# Designing an antibody against the exodeoxyribonuclease 7 small subunit

The target is the exodeoxyribonuclease 7 small subunit from unclassified Caldilineaceae: MEHNTESPTEQEQLPFEEAIRRLEQVVKDLESGDKTLDEALALYEEGKKLSALCDRYLQQAELKLKQWDDDATEVVDSYAEDTPI

The starting antibody Fv, with its heavy (HC) and light (LC) chains each numbered sequentially, is: VH: QVQLQQSGPELVRPGVSVKISCKGSGYNFTDSEMHWVKQSHAESLEWIGVILPGDGIKNYNQKFKDKATMTVDISSSTAYLELARLTSEDSAIYYCARQTYYYSYFKYWGQGTLVTVSS VL: DIVMTQTPKFLLVSAGDKVTITCKASQSVRFRLTWYQQKPGQSPKLLIYYGSNRNAGVPDRFTGSGYGTDFTFTISTVQAEDLAVYFCQQSYGIDYTFGGGTKVEIK

Predicted complex (target, then binder):
């Protein structure tokens, strides 16, 4: 089945917006109803990979937002304590 | 092909710090997150945190926030875990592990670094 | 934190027996659940990812199933080389968590 999920080539690295567009296209292709079983399984597997990648980007965004909140809180705390950062 | 090579065992006194290294090879170091995991005994794995080498973004398990510091050196493809103010509870095997590009699992693990804090 | 409750903690079995291990998550982790095997003296080894996908080279006797909060890992006919500790791990949250582990011993 899936043999190597480590790293795509540089041409296969996708920004979030492109990953979403490709996922939408996979859904459209699956919905068309004209695929063989093998084609549908390949599309399903590609859709799983793209969905996982989109989730990874969203987790990274959550981490960045958490970092920003932590930084803003630390600045306020330092100011209240008269301690320079 | 992909390898994570960790630094050797550490025997240290209580109260000092230790810095463990994990050198990645066989992949582009900035393409995937590096994780650290503590194993206190055979049935105990604890996630310490993750560092994103390209951005420098870090997230720590709250339990380790004041104990552990993760850093990277991109030029040498090496991740570091520093453990501060060591006590006997910090004696454990520490692993680095690489998250894959598509899925959030650890296919590649370092060999582990044994840290022993002597009383 | 998402708590992963893994049961049982210990199994003593005979070669050929079926082994069943469960992990329950305190909230849905969708399919982001992974199973590792750790043999004595070794680093953890990936067996099952994304709930049910077998890593390359992992024998067919190892299977995983589940979605959301309830996950099951099975060794259909355990062999002597399967002596190990098994761990589940969730990666849905930004804070990853492991189950408490299941030690499998062979009589």
């Amino acid at each position: 089945m899936e043999h190597n999920t480590e790293s795509p080539t540089e041409q296969e690295q996708l920004p979030f917006e492109e990953a979403i567009r490709r996922l939408e296209q996979v859904v459209k292709d699956l919905e068309s109803g004209d695929k063989t079983l093998d084609e549908a399984l390949a599309l399903y597997e590609e859709g799983k990979k793209l969905s996982a990648l989109c989730d990874r980007y969203l987790q990274q965004a959550e981490l960045k937002l958490k970092q920003w909140d932590d930084d803003a809180t630390e600045v306020v705390d330092s100011y209240a304590e008269d301690t320079p950062i | 092909q992909v390898q994570l090579q960790q630094s050797g065992p550490e025997l240290v006194r209580p109260g000092v710090s230790v810095k463990i290294s994990c050198k990645g090879s066989g992949y582009n170091f900035t393409d995937s997150e590096m994780h650290w995991v503590k194993q206190s005994h055979a049935e105990s794995l604890e996630w310490i945190g993750v560092i994103l080498p390209g951005d420098g973004i870090k997230n720590y398990n709250q339990k380790f926030k004041d104990k552990a510091t993760m850093t990277v050196d991109i030029s040498s493809s090496t991740a570091y875990l520093e453990l501060a103010r060591l006590t006997s509870e910090d004696s454990a095997i520490y692993y680095c592990a690489r998250q894959t590009y598509y899925y959030s699992y650890f296919k590649y693990w370092g060999q582990g670094t044994l840290v022993t804090v002597s009383s | 934190d998402i708590v992963m409750t893994q049961t049982p903690k210990f199994l003593l079995v005979s070669a050929g027996d079926k082994v069943t291990i469960t992990c329950k998550a305190s909230q849905s982790v969708r399919f982001r659940l992974t199973w590792y095997q750790q043999k004595p003296g070794q680093s953890p080894k990936l067996l099952i990812y994304y709930g049910s996908n077998r890593n390359a080279g992992v024998p067919d006797r190892f299977t995983g199933s589940g979605y959301g909060t309830d996950f099951t890992f099975t060794i259909s006919t355990v062999q002597a080389e399967d002596l190990a500790v098994y761990f589940c791990q969730q990666s849905y949250g930004i804070d990853y968590t492991f189950g408490g582990g299941t030690k499998v011993e062979i009589k």

All structures and outcomes here are model predictions, so experiments might show something different.

## Round 1

Relative to the starting design, our first template, would changing HC glutamate 33 to arginine, LC tyrosine 50 to arginine and LC serine 91 to lysine be expected to raise or lower binding? Lower it sharply, most likely.

HC Glu33 formed a salt bridge with target Arg56, LC Tyr50 lay against target Lys48 and Ala52, and the LC Ser91 backbone hydrogen-bonded to target Gln59. The variant has no reliable pose, perhaps because it brings positive charge to already positive patches.

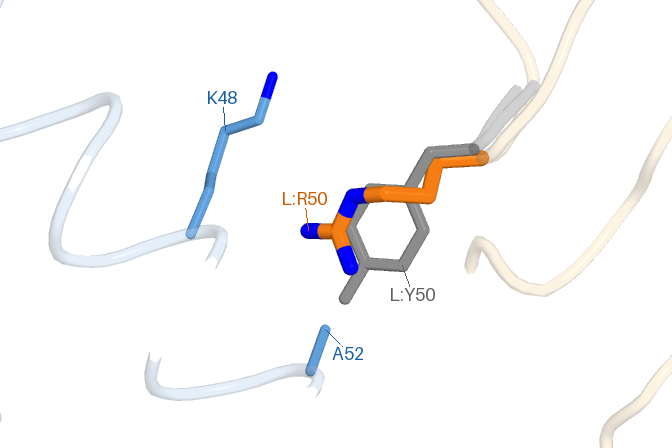
LC tyrosine 50 to arginine, overlaid on the earlier pose near target Lys48 and Ala52, with the old side chain gray, the new orange and the target blue. Throughout, dashed lines are the polar contacts of just the one model drawn; the text follows the consensus of the predictions, so the two can differ.

## Round 2

Does changing HC aspartate 31 to arginine, HC glutamate 33 to leucine and HC tyrosine 105 to arginine enhance predicted affinity? No, it is greatly diminished.

Again the model cannot place the antibody with confidence. HC Asp31 only grazed the target and HC Tyr105 hydrogen-bonded to target Thr5. Removing HC Glu33, the partner of target Arg56, is a suspect shared with round 1.

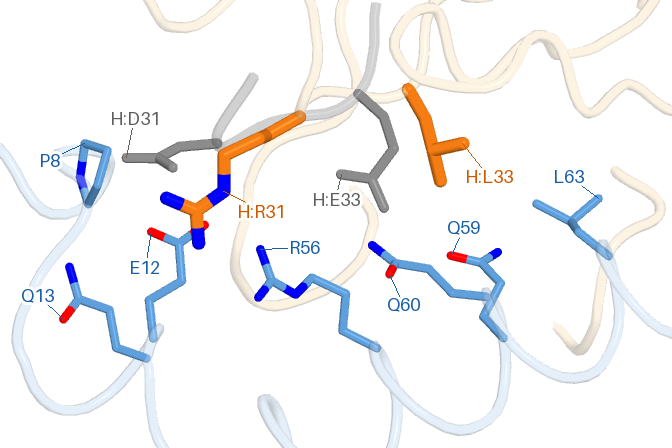
HC glutamate 33 to leucine and aspartate 31 to arginine, near target Gln13, Arg56 and Gln60.

## Round 3

Does changing LC serine 52 to aspartate and LC asparagine 53 to aspartate favour predicted binding or disfavour it? It favours it, and this variant becomes the template.

The old side chains had little contact with the target. Both aspartates form salt bridges with target Lys48, plausibly anchoring this loop. The pose shifts, giving HC Lys58 a backbone hydrogen bond to target Gln67 while loosening contacts with target Thr5 and Glu6.

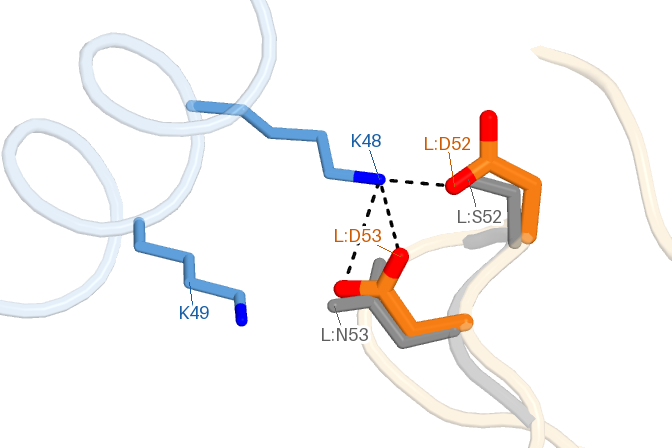
LC serine 52 and asparagine 53 to aspartate, with the old binder overlaid on the new pose, near target Lys48 and Lys49.

## Round 4

Would changing HC serine 32 to glycine, HC leucine 52 to asparagine and HC tyrosine 108 to arginine be expected to raise or lower binding? Probably neither, so the template stays.

HC Leu52 only brushed target Gln60 and Leu63, and the other two made no lasting contact. Nor does any replacement, which may explain the indifference.

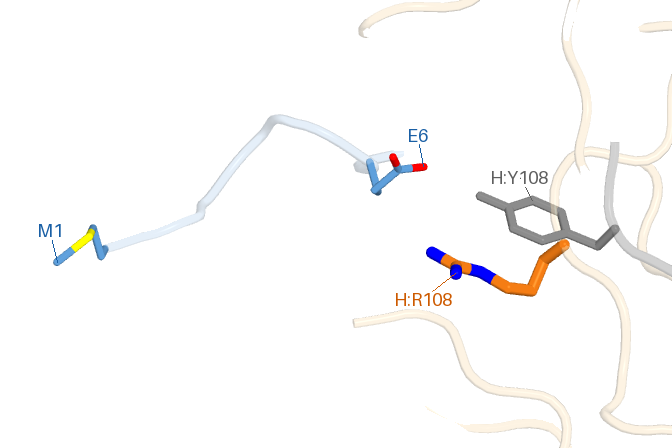
HC tyrosine 108 to arginine, near target Met1 and Glu6.

## Round 5

Does the LC tyrosine 96 to threonine variant show enhanced predicted affinity over the template? No, diminished.

The tyrosine rested against target Gln59 and hydrogen-bonded to it. Threonine also has a hydroxyl, but seems too short to deliver it, and both contacts disappear.

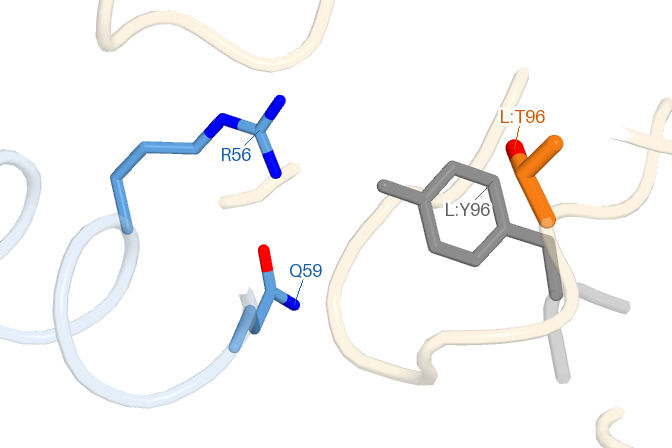
LC tyrosine 96 to threonine, near target Arg56 and Gln59.

## Round 6

Does changing LC serine 91 to histidine favour modelled binding or disfavour it? Neither, it seems, and the template is kept.

The backbone hydrogen bond to target Gln59 fades to a glancing contact. As the pose shifts, LC Arg30 loses its salt bridge with target Asp55, while HC Asp31 gains hydrogen bonds to target Gln13 and Arg56. These changes may cancel.

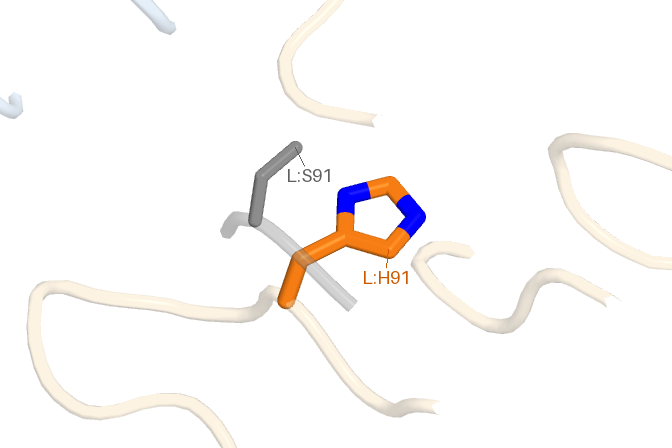
LC serine 91 to histidine, with no target residue near enough to draw.

## Round 7

Would changing HC asparagine 59 to arginine, LC tyrosine 50 to tryptophan and LC isoleucine 94 to leucine be expected to raise or lower binding? Lower it, most likely.

HC Arg59 still meets target Leu63 but lacks asparagine's hydrogen bond to target Lys66, an unwelcoming neighbour for a positive charge. LC Leu94 keeps isoleucine's contacts, and LC Trp50 spreads from target Ala52 onto Lys48 and Lys49. The lost bond or the shifted pose could be responsible.

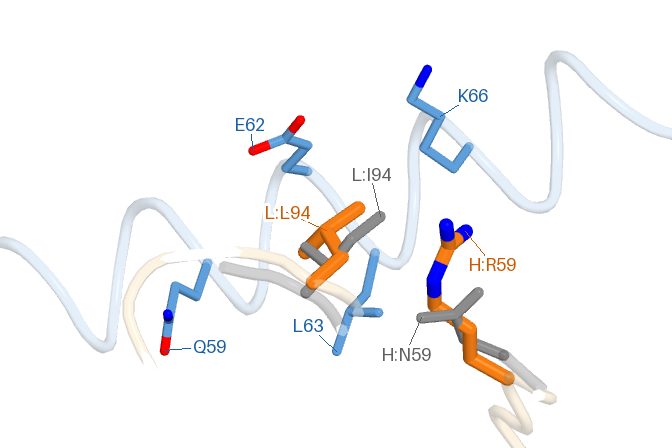
LC isoleucine 94 to leucine and HC asparagine 59 to arginine, near target Glu62, Leu63 and Lys66.

## Round 8

Does changing HC phenylalanine 29 to tyrosine and HC tyrosine 108 to phenylalanine enhance predicted affinity? No, it is comparable, and neither is kept.

HC position 29 stays out of contact. HC Phe108 newly leans on target Glu6, but a nonpolar ring probably gains little from an acidic side chain.

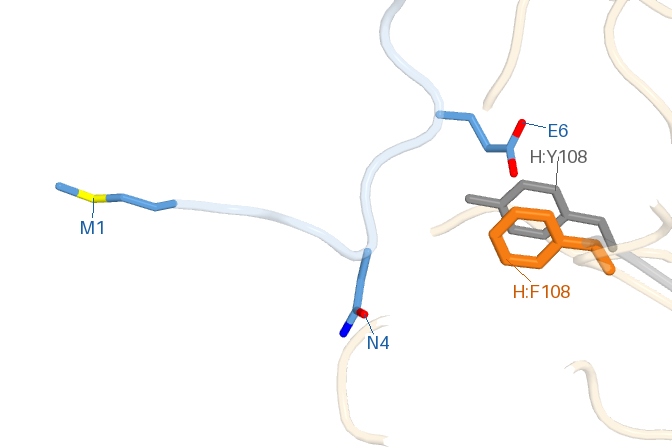
HC tyrosine 108 to phenylalanine, near target Met1, Asn4 and Glu6.

## Round 9

Does changing HC glutamate 33 to isoleucine and HC isoleucine 57 to threonine favour predicted binding or disfavour it? It strongly disfavours it.

No dependable pose emerges. HC Ile57 had nestled against target Lys64 and Gln67, and HC Glu33 had paired with target Arg56 and hydrogen-bonded to Gln60. Every variant lacking that glutamate has lost its pose, suggesting an anchor, although it was never replaced alone.

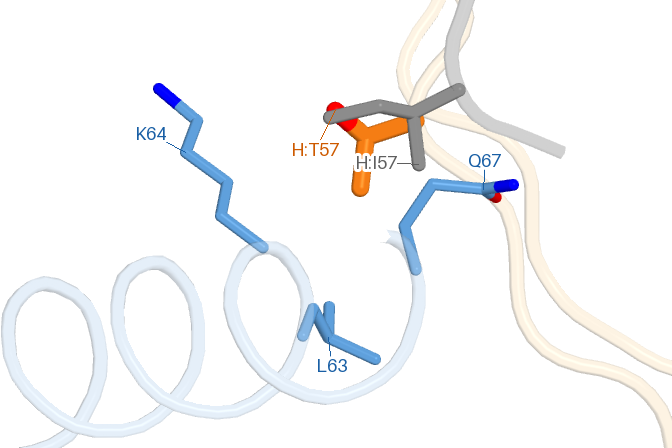
HC isoleucine 57 to threonine, near target Leu63, Lys64 and Gln67.

## Round 10

Would changing HC lysine 58 to arginine, LC aspartate 53 to isoleucine and LC glycine 93 to isoleucine be expected to raise or lower binding? Probably neither, so the template stands.

HC Arg58 keeps the backbone bond to target Gln67. LC Ile53 trades a salt bridge with target Lys48 for packing against Lys48 and Lys49, and LC Ile93 loses glycine's backbone bond to target Gln59. New salt bridges in the shifted pose, including HC Asp55 with target Lys64, may compensate.

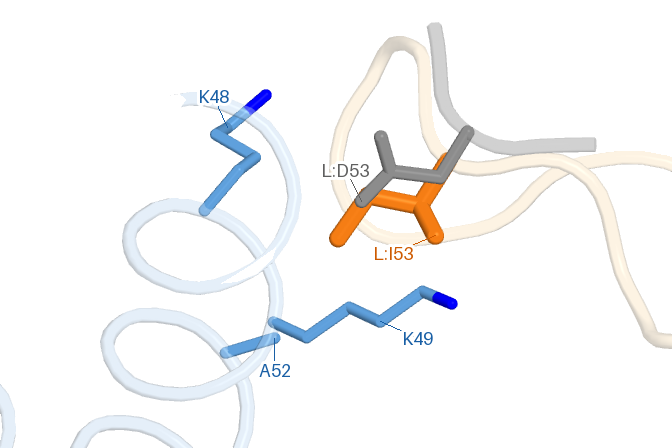
LC aspartate 53 to isoleucine, with the old binder overlaid on the new pose, near target Lys48, Lys49 and Ala52.

## Round 11

Does the LC arginine 32 to histidine variant show enhanced predicted affinity? Yes, enhanced, making it the new template.

The arginine hydrogen-bonded to target Gln59 but sat close to the equally positive target Arg56. In a shifted pose, histidine fits against target Ala52 and Asp55 and hydrogen-bonds to the latter. Being mostly neutral, it probably relieves the repulsion while remaining a polar partner.

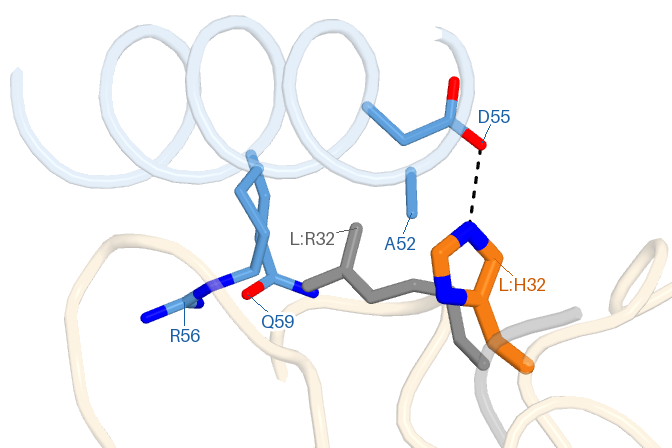
LC arginine 32 to histidine, near target Ala52, Asp55, Arg56 and Gln59.

## Round 12

Does changing LC arginine 30 to leucine, LC tyrosine 50 to arginine and LC tyrosine 96 to leucine favour predicted binding or disfavour it? It disfavours it heavily.

LC Leu30 loses arginine's salt bridge with target Asp55 and hydrogen bond to Ser51. LC Arg50 scarcely reaches target Lys48 and Ala52, where the tyrosine sat. LC Leu96, like threonine earlier, loses the bond to target Gln59. The damage may be cumulative.

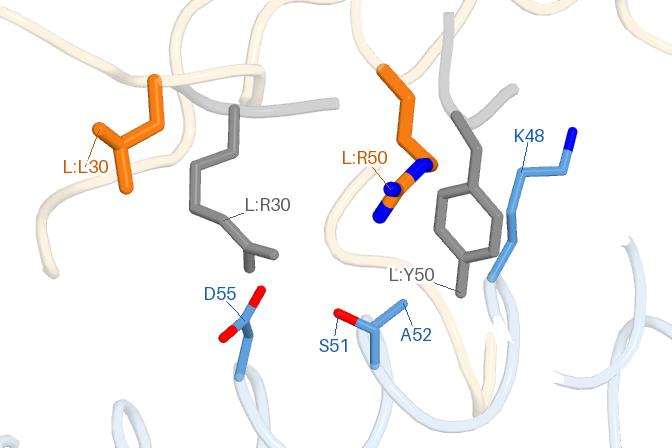
LC tyrosine 50 to arginine and arginine 30 to leucine, near target Lys48, Ser51, Ala52 and Asp55.

## Round 13

Would changing LC aspartate 52 to glutamine be expected to raise or lower binding? Lower it, most likely.

The salt bridge with target Lys48 vanishes, glutamine merely skims target Tyr44, and the pose shifts. This lone replacement suggests that the negative charge here contributed to the gain in round 3.

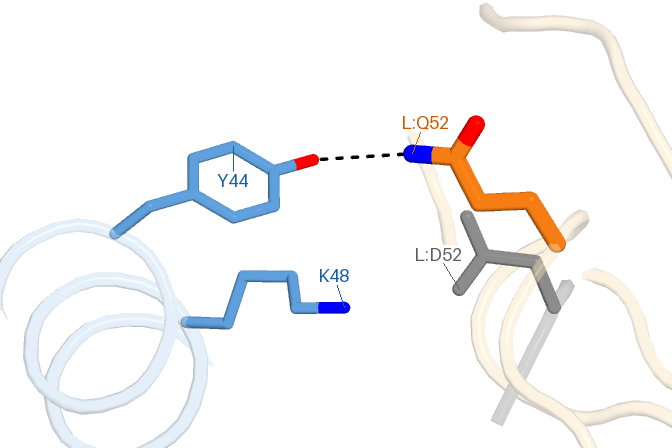
LC aspartate 52 to glutamine, near target Tyr44 and Lys48.

## Round 14

Does the HC proline 53 to valine variant show enhanced predicted affinity? No, comparable, and the proline stays.

Neither side chain holds a contact with the target. Neighbouring HC Leu52 settles against target Leu63, apparently to little effect.

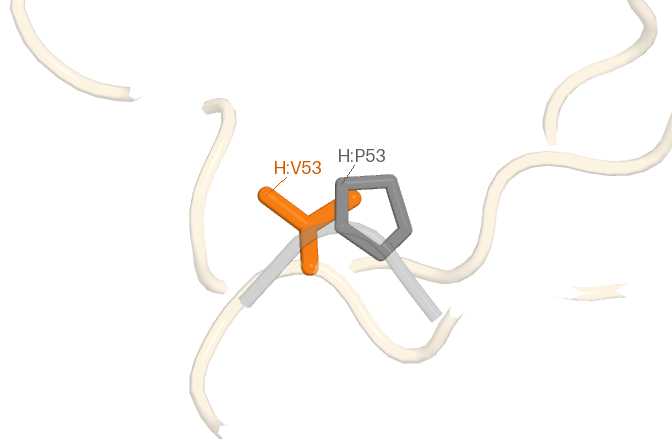
HC proline 53 to valine, with no target residue within drawing range.

## Round 15

Does changing LC serine 91 to glycine favour modelled binding or disfavour it? Neither, it seems, leaving the template unchanged.

The hydrogen bond to target Gln59 comes from the backbone, so glycine preserves it. Together with round 6, this suggests the serine side chain contributes little.

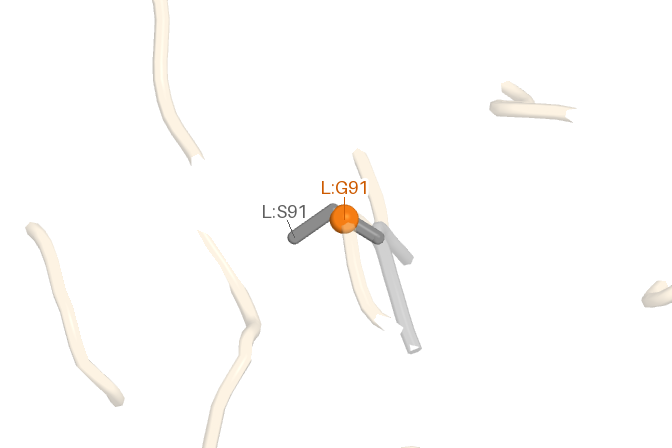
LC serine 91 to glycine, with no target residue close enough to show.

## Round 16

Would changing HC isoleucine 57 to alanine and HC tyrosine 102 to phenylalanine be expected to raise or lower binding? Lower it, most likely.

HC Ala57 gives up isoleucine's packing against target Lys64 and Gln67, presumably for lack of bulk. The HC 102 ring moves from target Gln13 and Leu53 to Glu12 and Gln13, leaving a hydrophobic partner. Either loss could matter.

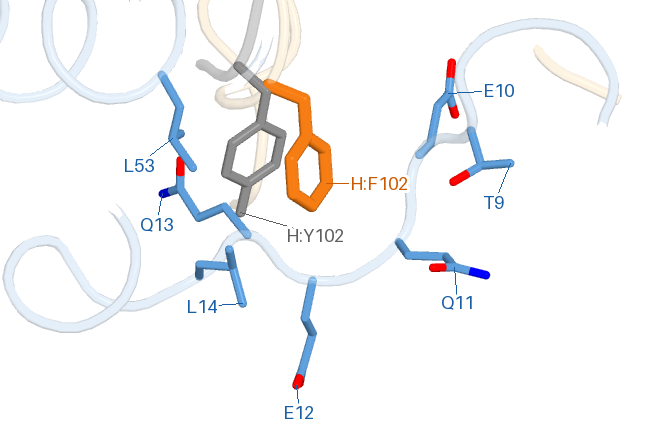
HC tyrosine 102 to phenylalanine, near target Glu12, Gln13 and Leu53.

## Round 17

Does changing HC tyrosine 103 to glutamate, LC phenylalanine 31 to leucine and LC leucine 33 to valine enhance predicted affinity? Yes, and the template takes all three.

HC Glu103 keeps the backbone bond to target Arg56. LC Leu31 still covers target Lys48 and Ala52 but leaves Ser51, and LC position 33 remains out of contact. These contacts do not explain the gain. An acid near target Arg56 might help, though no new salt bridge appears.

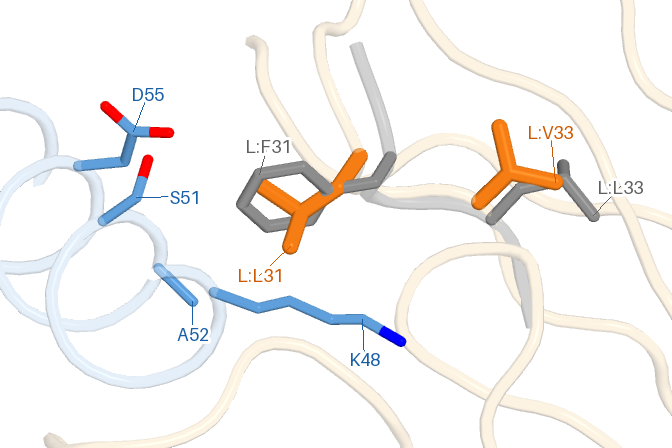
LC phenylalanine 31 to leucine and leucine 33 to valine, near target Lys48, Ser51, Ala52 and Asp55.

## Round 18

Does changing HC threonine 100 to aspartate and LC leucine 31 to phenylalanine favour predicted binding or disfavour it? Neither, it seems, so the template holds.

HC Asp100 loses threonine's backbone bond to target Arg56, while LC Phe31 regains contact with target Ser51. The effects may offset each other, or both may be small.

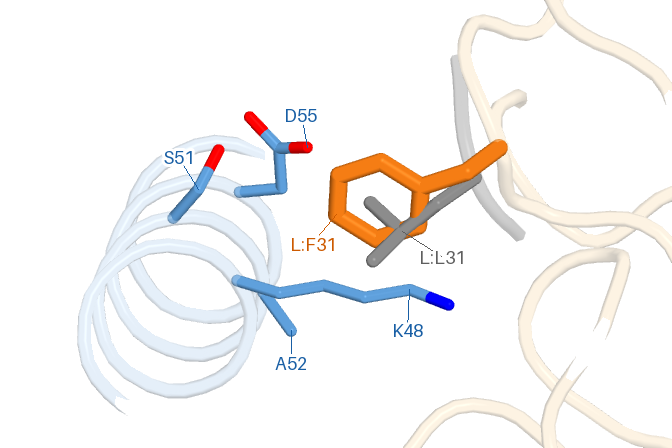
LC leucine 31 to phenylalanine, near target Lys48, Ser51, Ala52 and Asp55.

## What the predictions favour

The best design combines the replacements from rounds 3, 11 and 17: VH: QVQLQQSGPELVRPGVSVKISCKGSGYNFTDSEMHWVKQSHAESLEWIGVILPGDGIKNYNQKFKDKATMTVDISSSTAYLELARLTSEDSAIYYCARQTYYESYFKYWGQGTLVTVSS VL: DIVMTQTPKFLLVSAGDKVTITCKASQSVRLHVTWYQQKPGQSPKLLIYYGDDRNAGVPDRFTGSGYGTDFTFTISTVQAEDLAVYFCQQSYGIDYTFGGGTKVEIK

Its predicted binding is far better than the starting design's, with moderate confidence in the interface.

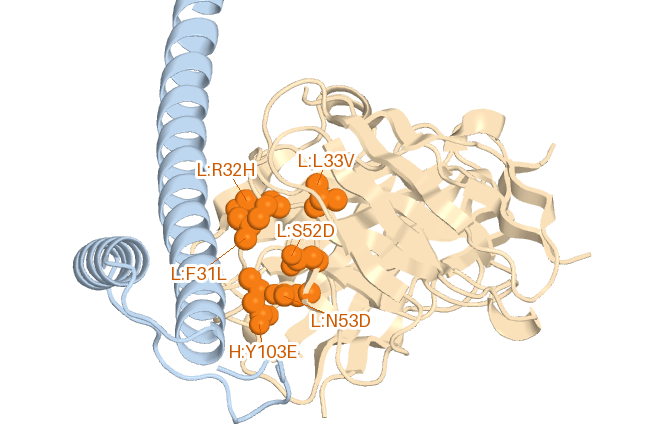
The whole final complex, with the target pale blue, the binder pale orange and the changed side chains as orange spheres.

The predictions favour matching charges along the target's helical surface. Target Arg56 wants an acid at HC 33, backed by backbone hydrogen bonds from HC 100, 101 and 103. Target Lys48 wants an acid at LC 52, while the one at LC 53 seems more negotiable. Target Asp55 suits arginine at LC 30 and histidine at LC 32.

Target Gln59 takes backbone bonds from LC 91 to 93 and favours a long hydrogen-bonding side chain, tyrosine, at LC 96. Bulky side chains at LC 31, LC 50, HC 57, LC 94 and HC 102 cover target Ala52, Leu53, Leu63 and their neighbours, and HC Asn59 offers target Lys66 a neutral polar partner.

The predictions argue against placing positive charge beside target Arg56 and, less certainly, Lys48 or Lys66. They also discourage removing HC Glu33 or LC Asp52, shortening LC Tyr96 and, tentatively, shrinking HC Ile57.